Redesigning a minibinder against a high-potential iron-sulfur protein

The target is a high-potential iron-sulfur protein from Burkholderiales, a member of a family of small electron carriers. The binder is a helical minibinder of 77 residues.

Target sequence: MPMPPITRRRIVQIMPLLGAGLAGAQTQSLLQESDDEAKAVAYHADAAKVDPKKHAQYAKGQTCANCGLYAPDGDKPSGGCGLFYGKDVLAKAWCNAWVKKTG

Starting binder: SSKEARETDAFNRFLSLIILKGAPFEEAIEDFVEAMGDKADKAKALGRKTYDNYKENPDIVGKVLETALKDFADILS

Here is the predicted structure of the unmutated complex.
């Protein structure tokens, strides 16, 4: 486990599944650029597509994979993000809430 | 510790409420302050500072969050 998943994993498991029914339900969904939450922070599924003229705080190399809010899920191409409750983000993605890791 | 994990989760939820959901401060702050227990006064001050910074500077959310996460870590230390 590349980060302490206890709080996020427990909360995600409990809350998304209580009312959804178990047949066919997914426990984690992937954030889409079309989602309102994604639009709120200009989420791009591919950081290489970010226009630096439109996003002044973007710097080449910034992705969810190296963001301080990212929670890796093993070697998967996606993981958790502290900002997006109940959804995974792509490791290669970016949003304007990107923050460097501290420590 | 499991206490710090709950406090961190509550802070992340506060951030999600104000940044992603546009929640008013008074609604977003309640669970964060409750989770922080004996640090409640510091948590409320941090929450107010972060909320005000975000509202004044919505175009640089990453910088707002950098400051907020550092301040939160200082409260826990």
């Amino acid at each position: 486990m590349p980060m302490p998943p206890i709080t996020r994993r427990r909360i995600v498991q409990i809350m998304p599944l209580l009312g959804a029914g178990l047949a066919g339900a997914q426990t984690q969904s992937l954030l889409q650029e079309s989602d309102d939450e994604a639009k709120a922070v200009a989420y791009h599924a591919d950081a290489a597509k970010v226009d630096p003229k439109k996003h002044a705080q973007y710097a080449k190399g910034q992705t969810c994979a190296n963001c301080g809010l990212y929670a890796p899920d093993g070697d998967k191409p996606s993981g958790g993000c502290g900002l997006f409750y109940g959804k995974d983000v792509l490791a290669k993605a970016w949003c304007n809430a990107w923050v460097k890791k501290t420590g | 510790s499991s206490k710090e994990a709950r406090e961190t989760d509550a802070f992340n939820r506060f951030l999600s409420l104000i940044i992603l959901k546009g929640a008013p401060f008074e609604e977003a702050i309640e669970d964060f302050v409750e989770a922080m227990g004996d640090k409640a006064d510091k948590a409320k001050a941090l929450g107010r500072k972060t909320y005000d910074n975000y509202k004044e500077n919505p175009d640089i959310v990453g910088k707002v969050l950098e400051t907020a996460l550092k301040d939160f870590a200082d409260i826990l230390s």

The site is mostly loops, with a helical patch carrying target E37 and V41. Every structure and binding effect described here is computed, and however reasonable it looks, none has been measured.

Residues belong to the binder unless labelled as the target's. From helix 1, N12 rests on target G82, R13 hydrogen-bonds to target Y85, and S16 to the backbone of target L83. L20 nestles among target E37, V41, L83 and F84, and K21, in the following loop, pairs with target E37. Helix 4 lays V61, G62, L65, E66 and L69 across target N96, A97, V99 and L69. This design is the first running best.

1. G62→Q is predicted to bind more weakly than the running best. In helix 4, glycine makes a backbone-to-backbone hydrogen bond with target N96. Glutamine bonds to the backbone of target W98 instead, and L20 loses touch with target E37. A long side chain probably interferes with the close approach of the two backbones.

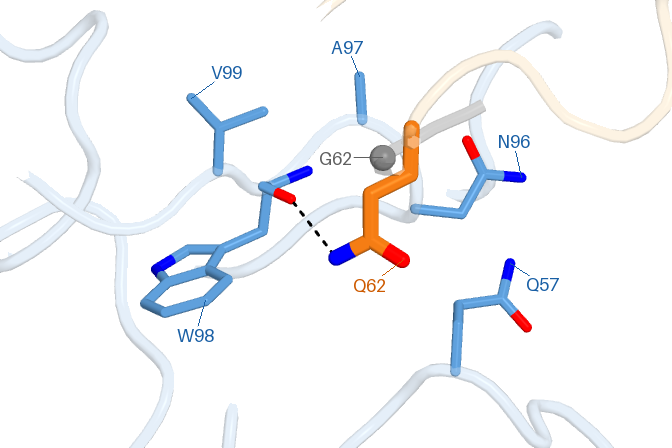
G62→Q beside target N96, A97 and W98, with the old side chain gray, the new one orange and target residues blue. Only one of the repeated predictions is pictured each time, with dashes for its possible hydrogen bonds; the discussion ignores those that don't recur across predictions.

2. With A5→Y, R13→M, I19→Y and L65→F, binding is expected to fall sharply. No reliable bound arrangement emerges, so only the old contacts offer clues. Methionine cannot reproduce arginine's hydrogen bond to target Y85, and the larger rings at 19 and 65 may crowd target L83 and A97.

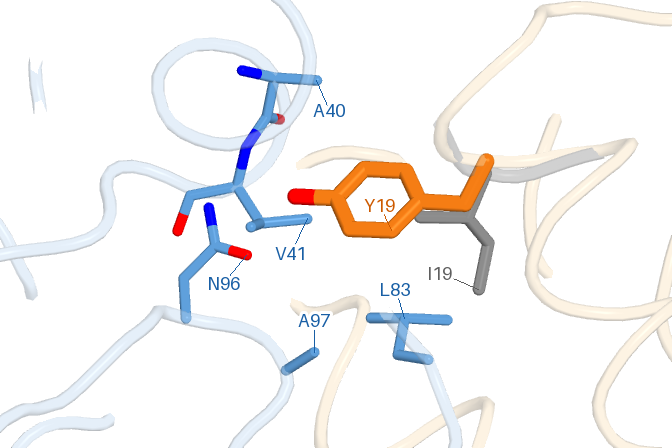
I19→Y overlaid on the earlier pose, near target A40, V41 and L83.

3. Once S16→I, L20→E, D59→Y and L65→E are made, the modelled interaction is badly undermined. The candidate cannot be placed with confidence. Plausibly, two carboxylates are poor substitutes for leucines that cover largely nonpolar surface, while isoleucine lacks the hydroxyl that S16 offers the backbone of target L83.

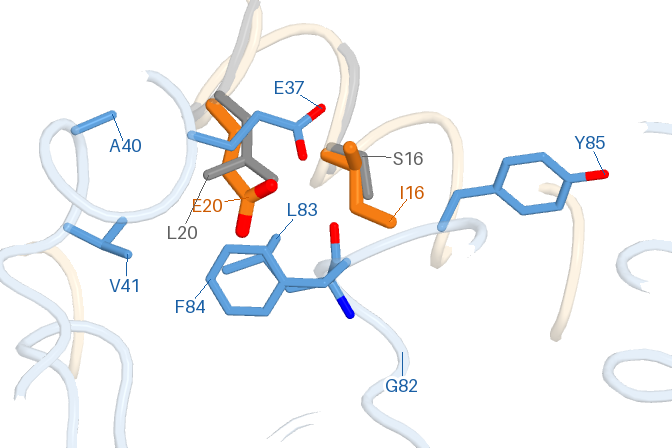
L20→E and S16→I overlaid on the earlier pose, near target E37, V41, L83 and F84.

4. The predicted outcome for K21→F, against the running best, is a large loss. This loop lysine lies against target E37 and forms a salt bridge with it, which phenylalanine cannot do. One replacement is enough to leave the binding mode uncertain, suggesting that the charge pair is an important anchor.

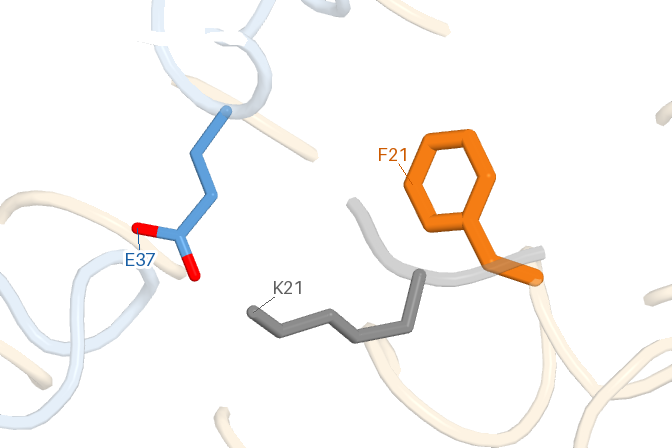
K21→F overlaid on the earlier pose, beside target E37.

5. The candidate with L20→Y, K21→D, E66→Q and L69→A is computed to bind far more weakly. It has no dependable docked position. Aspartate would put a negative charge beside target E37, tyrosine may overfill the L20 niche, and alanine offers less surface to target L69 and V99. The blame cannot be divided among them.

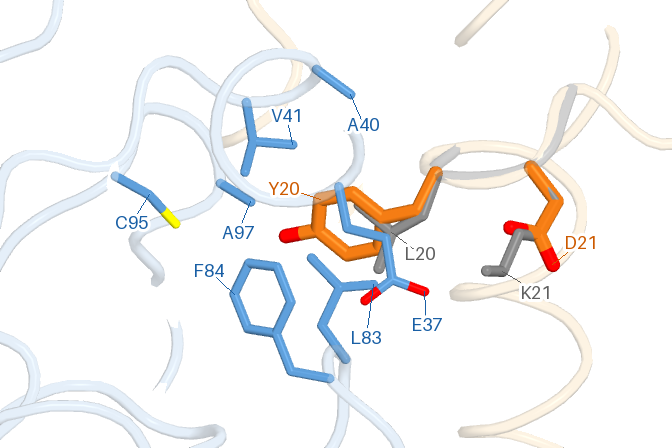
L20→Y and K21→D overlaid on the earlier pose, near target E37, V41 and F84.

6. After A5→L, I19→M, G62→T and L65→F, binding is expected to drop steeply. The new geometry is unresolved, but both helix 4 replacements add bulk where the binder already meets the target. Branched threonine may obstruct the approach to target N96, and phenylalanine may fit target A97 less well than leucine.

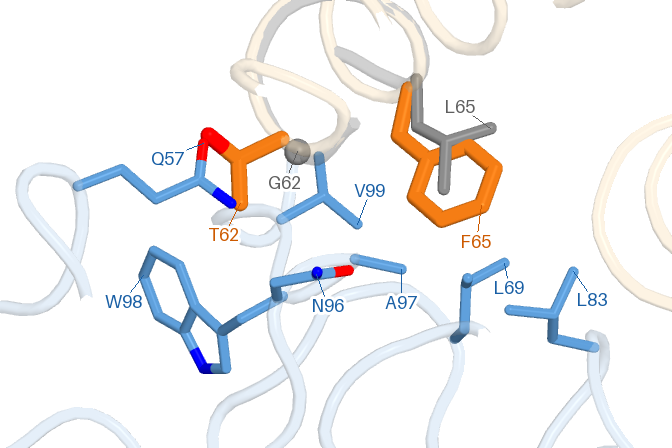
G62→T and L65→F overlaid on the earlier pose, near target L83, N96 and A97.

7. With V33→L, A45→E, D59→G and I60→F in place, the predicted interaction is about preserved. Positions 33 and 45, in helices 2 and 3, stay off the interface. Loop residues 59 and 60 previously only graze target Q57; now the glycine backbone hydrogen-bonds to it and phenylalanine leans on it. These contacts bring no clear benefit, and the running best stays.

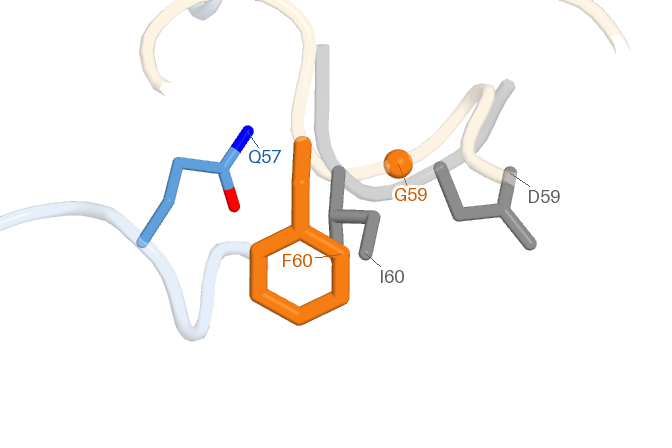
I60→F and D59→G beside target Q57.

8. For A5→I with R13→S, the computed result is a loss. Position 5 makes no lasting contact in either form. Serine at 13 gives up both the hydrogen bond and the packing that arginine provides at target Y85, so its short reach is the likelier cause.

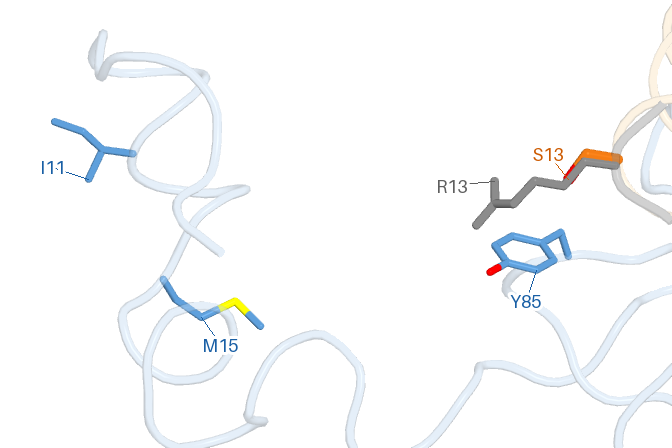
R13→S with target Y85, I11 and M15.

9. The candidate with A40→R and E66→Q is predicted to bind more tightly than the running best. Position 40, in helix 3, stays out of contact. In helix 4, glutamine keeps glutamate's packing against target V99, adds contact with target K100 and hydrogen-bonds to that residue's backbone, perhaps because an amide can donate where a carboxylate cannot. The V61 backbone also gains a bond to target Q57. Neither replacement is tested alone, and both are carried forward.

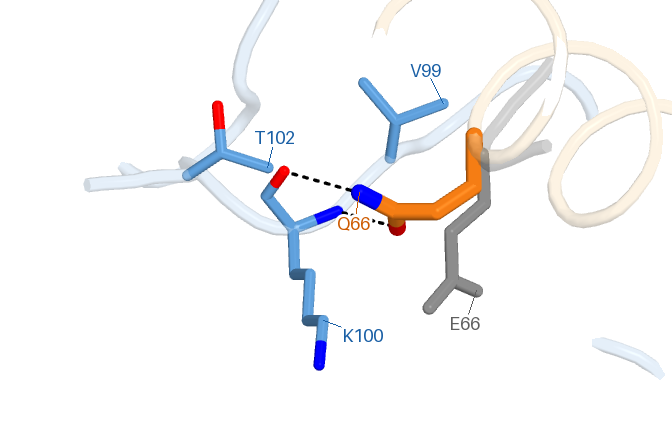
E66→Q with target V99, K100 and T102.

10. Given N12→D, R13→K, L20→V and L65→Q, binding is expected to decrease greatly. The binder shifts on the target. Valine still meets target E37 and L83 but no longer V41 and F84, and residue 12 leaves target G82. Lysine retains packing with target Y85, and Q65 finds the backbone of target G82. That apparently cannot offset the thinner hydrophobic contact and the backbone bonds lost at target Q57.

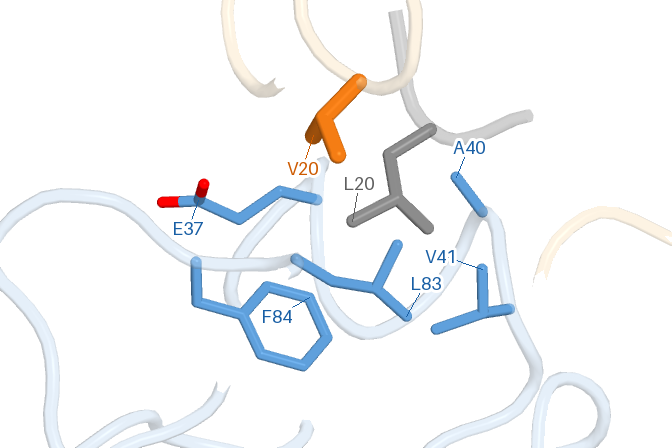
L20→V among target E37, V41, L83 and F84.

11. Making D9→W, S16→V, V61→S and Q66→M severely weakens the modelled interaction. No trustworthy complex results. The side chains of valine and methionine cannot replace the hydrogen bonds to the backbones of target L83 and K100, and serine offers target A97 less nonpolar surface, so both binding helices may suffer.

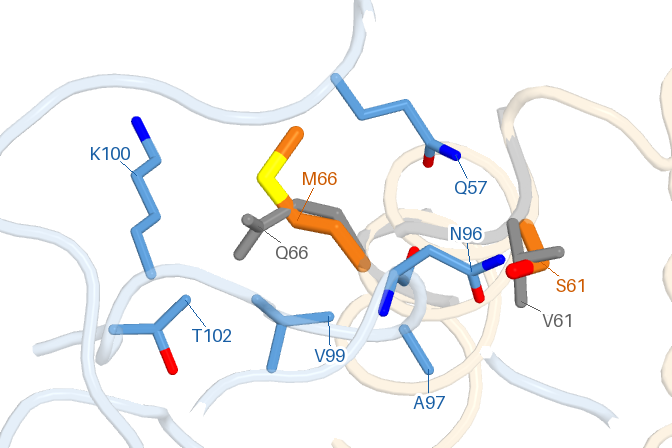
Q66→M and V61→S overlaid on the earlier pose, near target Q57, A97, V99 and K100.

12. The predicted outcome for R13→F with V61→H is a heavy loss. F13 still lies against target Y85 and hydrogen-bonds to it through its own backbone. Histidine, at the start of helix 4, loses valine's packing with target A97 and its backbone bond to target Q57, and D59 loses its bond there too. The contacts point toward position 61, though the pair is not separated.

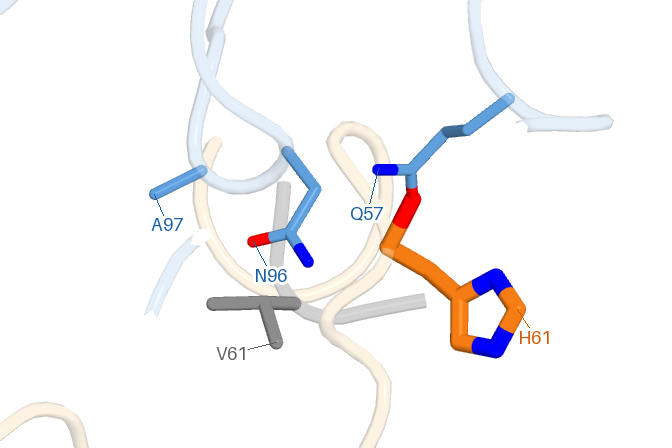
V61→H near target Q57, N96 and A97.

13. Set against the running best, L15→I is computed to bind more weakly. In helix 1, leucine only brushes target L83, whereas isoleucine packs against it. The contacts do not explain the loss, although isoleucine's lower helix propensity could contribute.

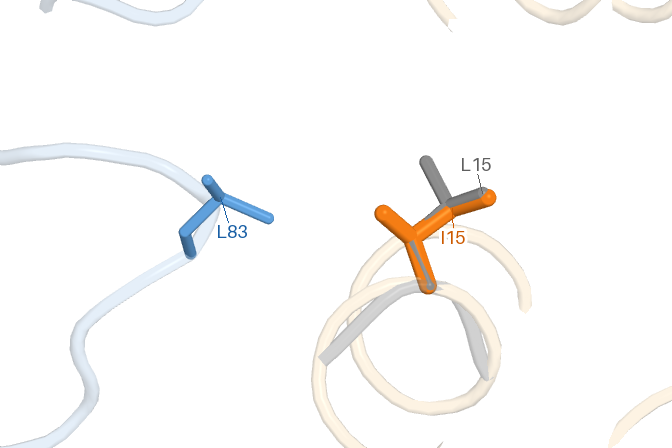
L15→I beside target L83, with the old binder overlaid on the new pose.

14. With I19→R and D59→E, binding is expected to fall far below the running best. The binder's placement becomes uncertain. I19 sits at the edge of a nonpolar patch formed by target A40, V41 and L83, where a long charged side chain may be hard to accommodate. Glutamate could also disturb the loop's backbone bond to target Q57.

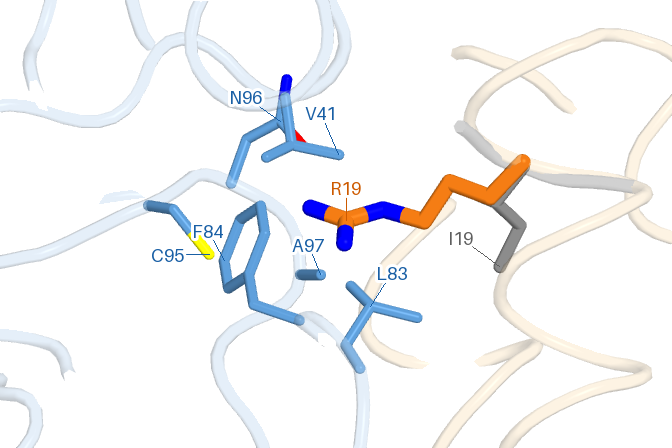
I19→R overlaid on the earlier pose, near target V41, L83 and F84.

15. Once L69→M is made in the binder, the predicted interaction is weakened. Methionine meets the same partners from helix 4, target L69 and V99, but Q66 loses its packing with target V99. Compact leucine may simply fit better than a more flexible chain.

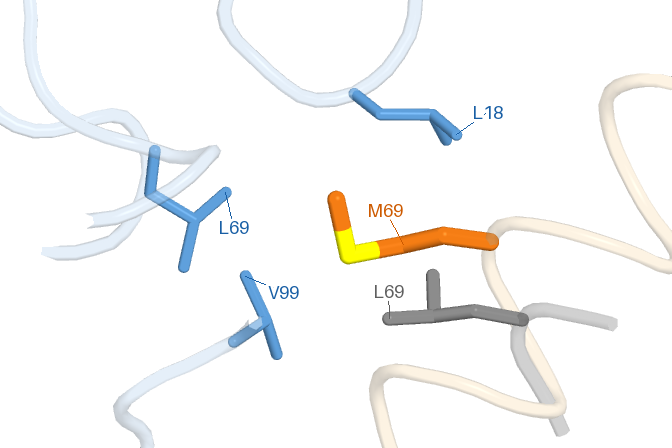
Binder L69→M with target L69, V99 and L18.

16. For L15→A, I60→E, V61→I and Q66→T, the computed result is a wash. Isoleucine covers target N96 as well as A97, while threonine gives up target K100 and E60 only skims target Q57. Position 15 stays marginal. Gains and losses may cancel, and none of these replacements is kept.

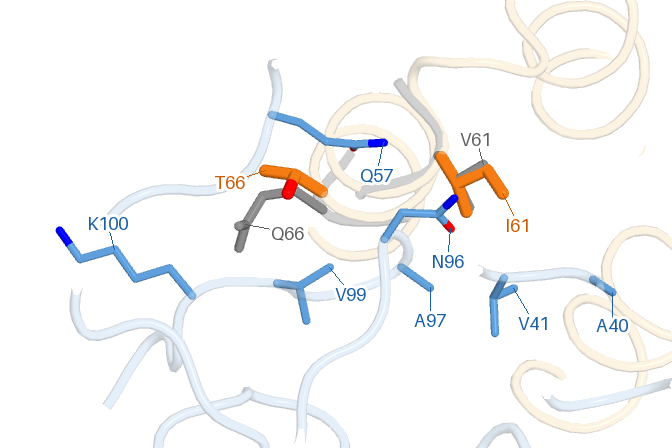
V61→I and Q66→T with target N96, A97, V99 and K100.

17. The candidate with D9→A and G62→L is predicted to bind much more weakly. It yields no convincing bound structure. D9 has no stable contact to lose, whereas the G62 backbone bonds to target Q57 and N96. As with glutamine and threonine, crowding at 62 is a reasonable suspicion.

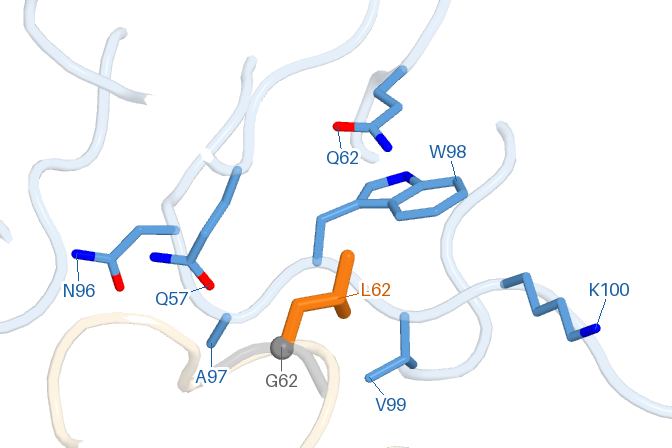
G62→L overlaid on the earlier pose, near target Q57, N96, A97 and W98.

18. With V61→P, binding is expected to increase over the running best. Proline packs against target N96 and A97, where valine packs only against the latter, although the backbone bonds from 61 and 62 to target Q57 disappear. Proline suits the first turn of a helix and may stiffen this end of helix 4 while supplying a compact nonpolar surface. It is carried forward.

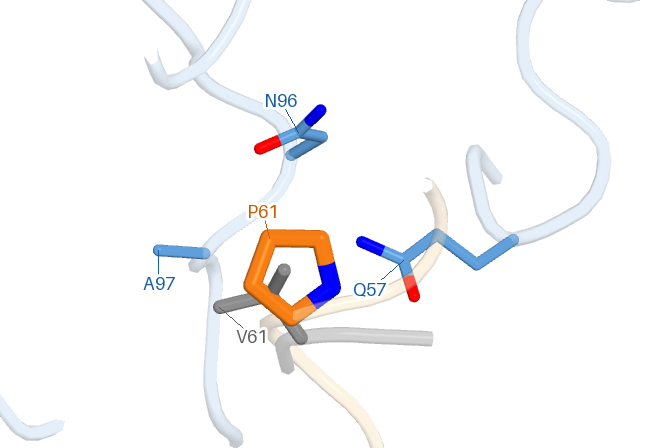
V61→P with target Q57, N96 and A97.

19. Once L15→K, A23→V, I60→N and G62→S are made, the modelled interaction is strengthened. Lysine trades a faint touch on target L83 for a hydrogen bond to the backbone of target G82. Serine bonds to the backbones of target N96 and W98 and rests on target A97, apparently small enough to fit where glycine sits. In the loops, V23 makes no steady contact and N60 lets go of target Q57. Elsewhere, D9 now meets target Y85, and I19 meets target L83. All four replacements are kept, and their contributions cannot be separated.

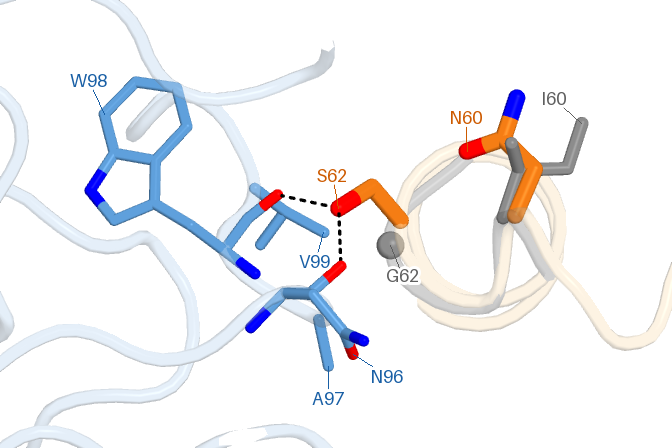
G62→S and I60→N near target N96, A97 and W98, with the old binder overlaid on the new pose.

The best design overall is candidate 19, which carries L15→K, A23→V, A40→R, I60→N, V61→P, G62→S and E66→Q. It is predicted to bind far better than the starting design, and its interface is modelled with confidence.

Final binder: SSKEARETDAFNRFKSLIILKGVPFEEAIEDFVEAMGDKRDKAKALGRKTYDNYKENPDNPSKVLQTALKDFADILS

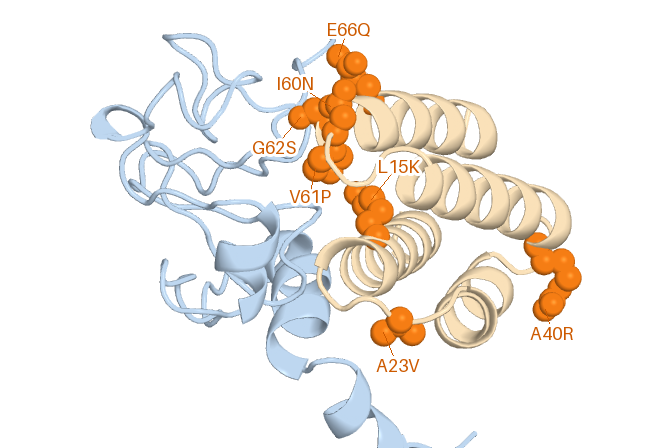
The whole final complex, with the target pale blue, the binder pale orange and side chains that differ from the start as orange spheres.

So what does this target want? The predictions favor moderately sized nonpolar side chains surrounded by polar groups that reach the target's exposed loop backbone. On the helix 1 side, that means leucine at 20 against target V41, L83 and F84, isoleucine beside it at 19, and lysine at 21 for target E37. Serine at 16 and lysine at 15 supply hydrogen bonds to the backbones of target L83 and G82. N12 also rests on target G82, while D9 and the long R13 hold target Y85.

On helix 4, the predictions favor proline at 61, a very small residue at 62, with serine in the best design, and leucines at 65 and 69. Glutamine at 66 arrives with a gain but is not among the final steady contacts, and bonds to target Q57 appear dispensable.

Single replacements argue against phenylalanine at 21, glutamine at 62, isoleucine at 15 and methionine at 69. More tentatively, since the evidence comes from combinations, the predictions disfavor a short side chain at 13, losing the hydroxyl at 16, shrinking 20, histidine at 61, and charge or aromatic bulk at 19, 20 and 65.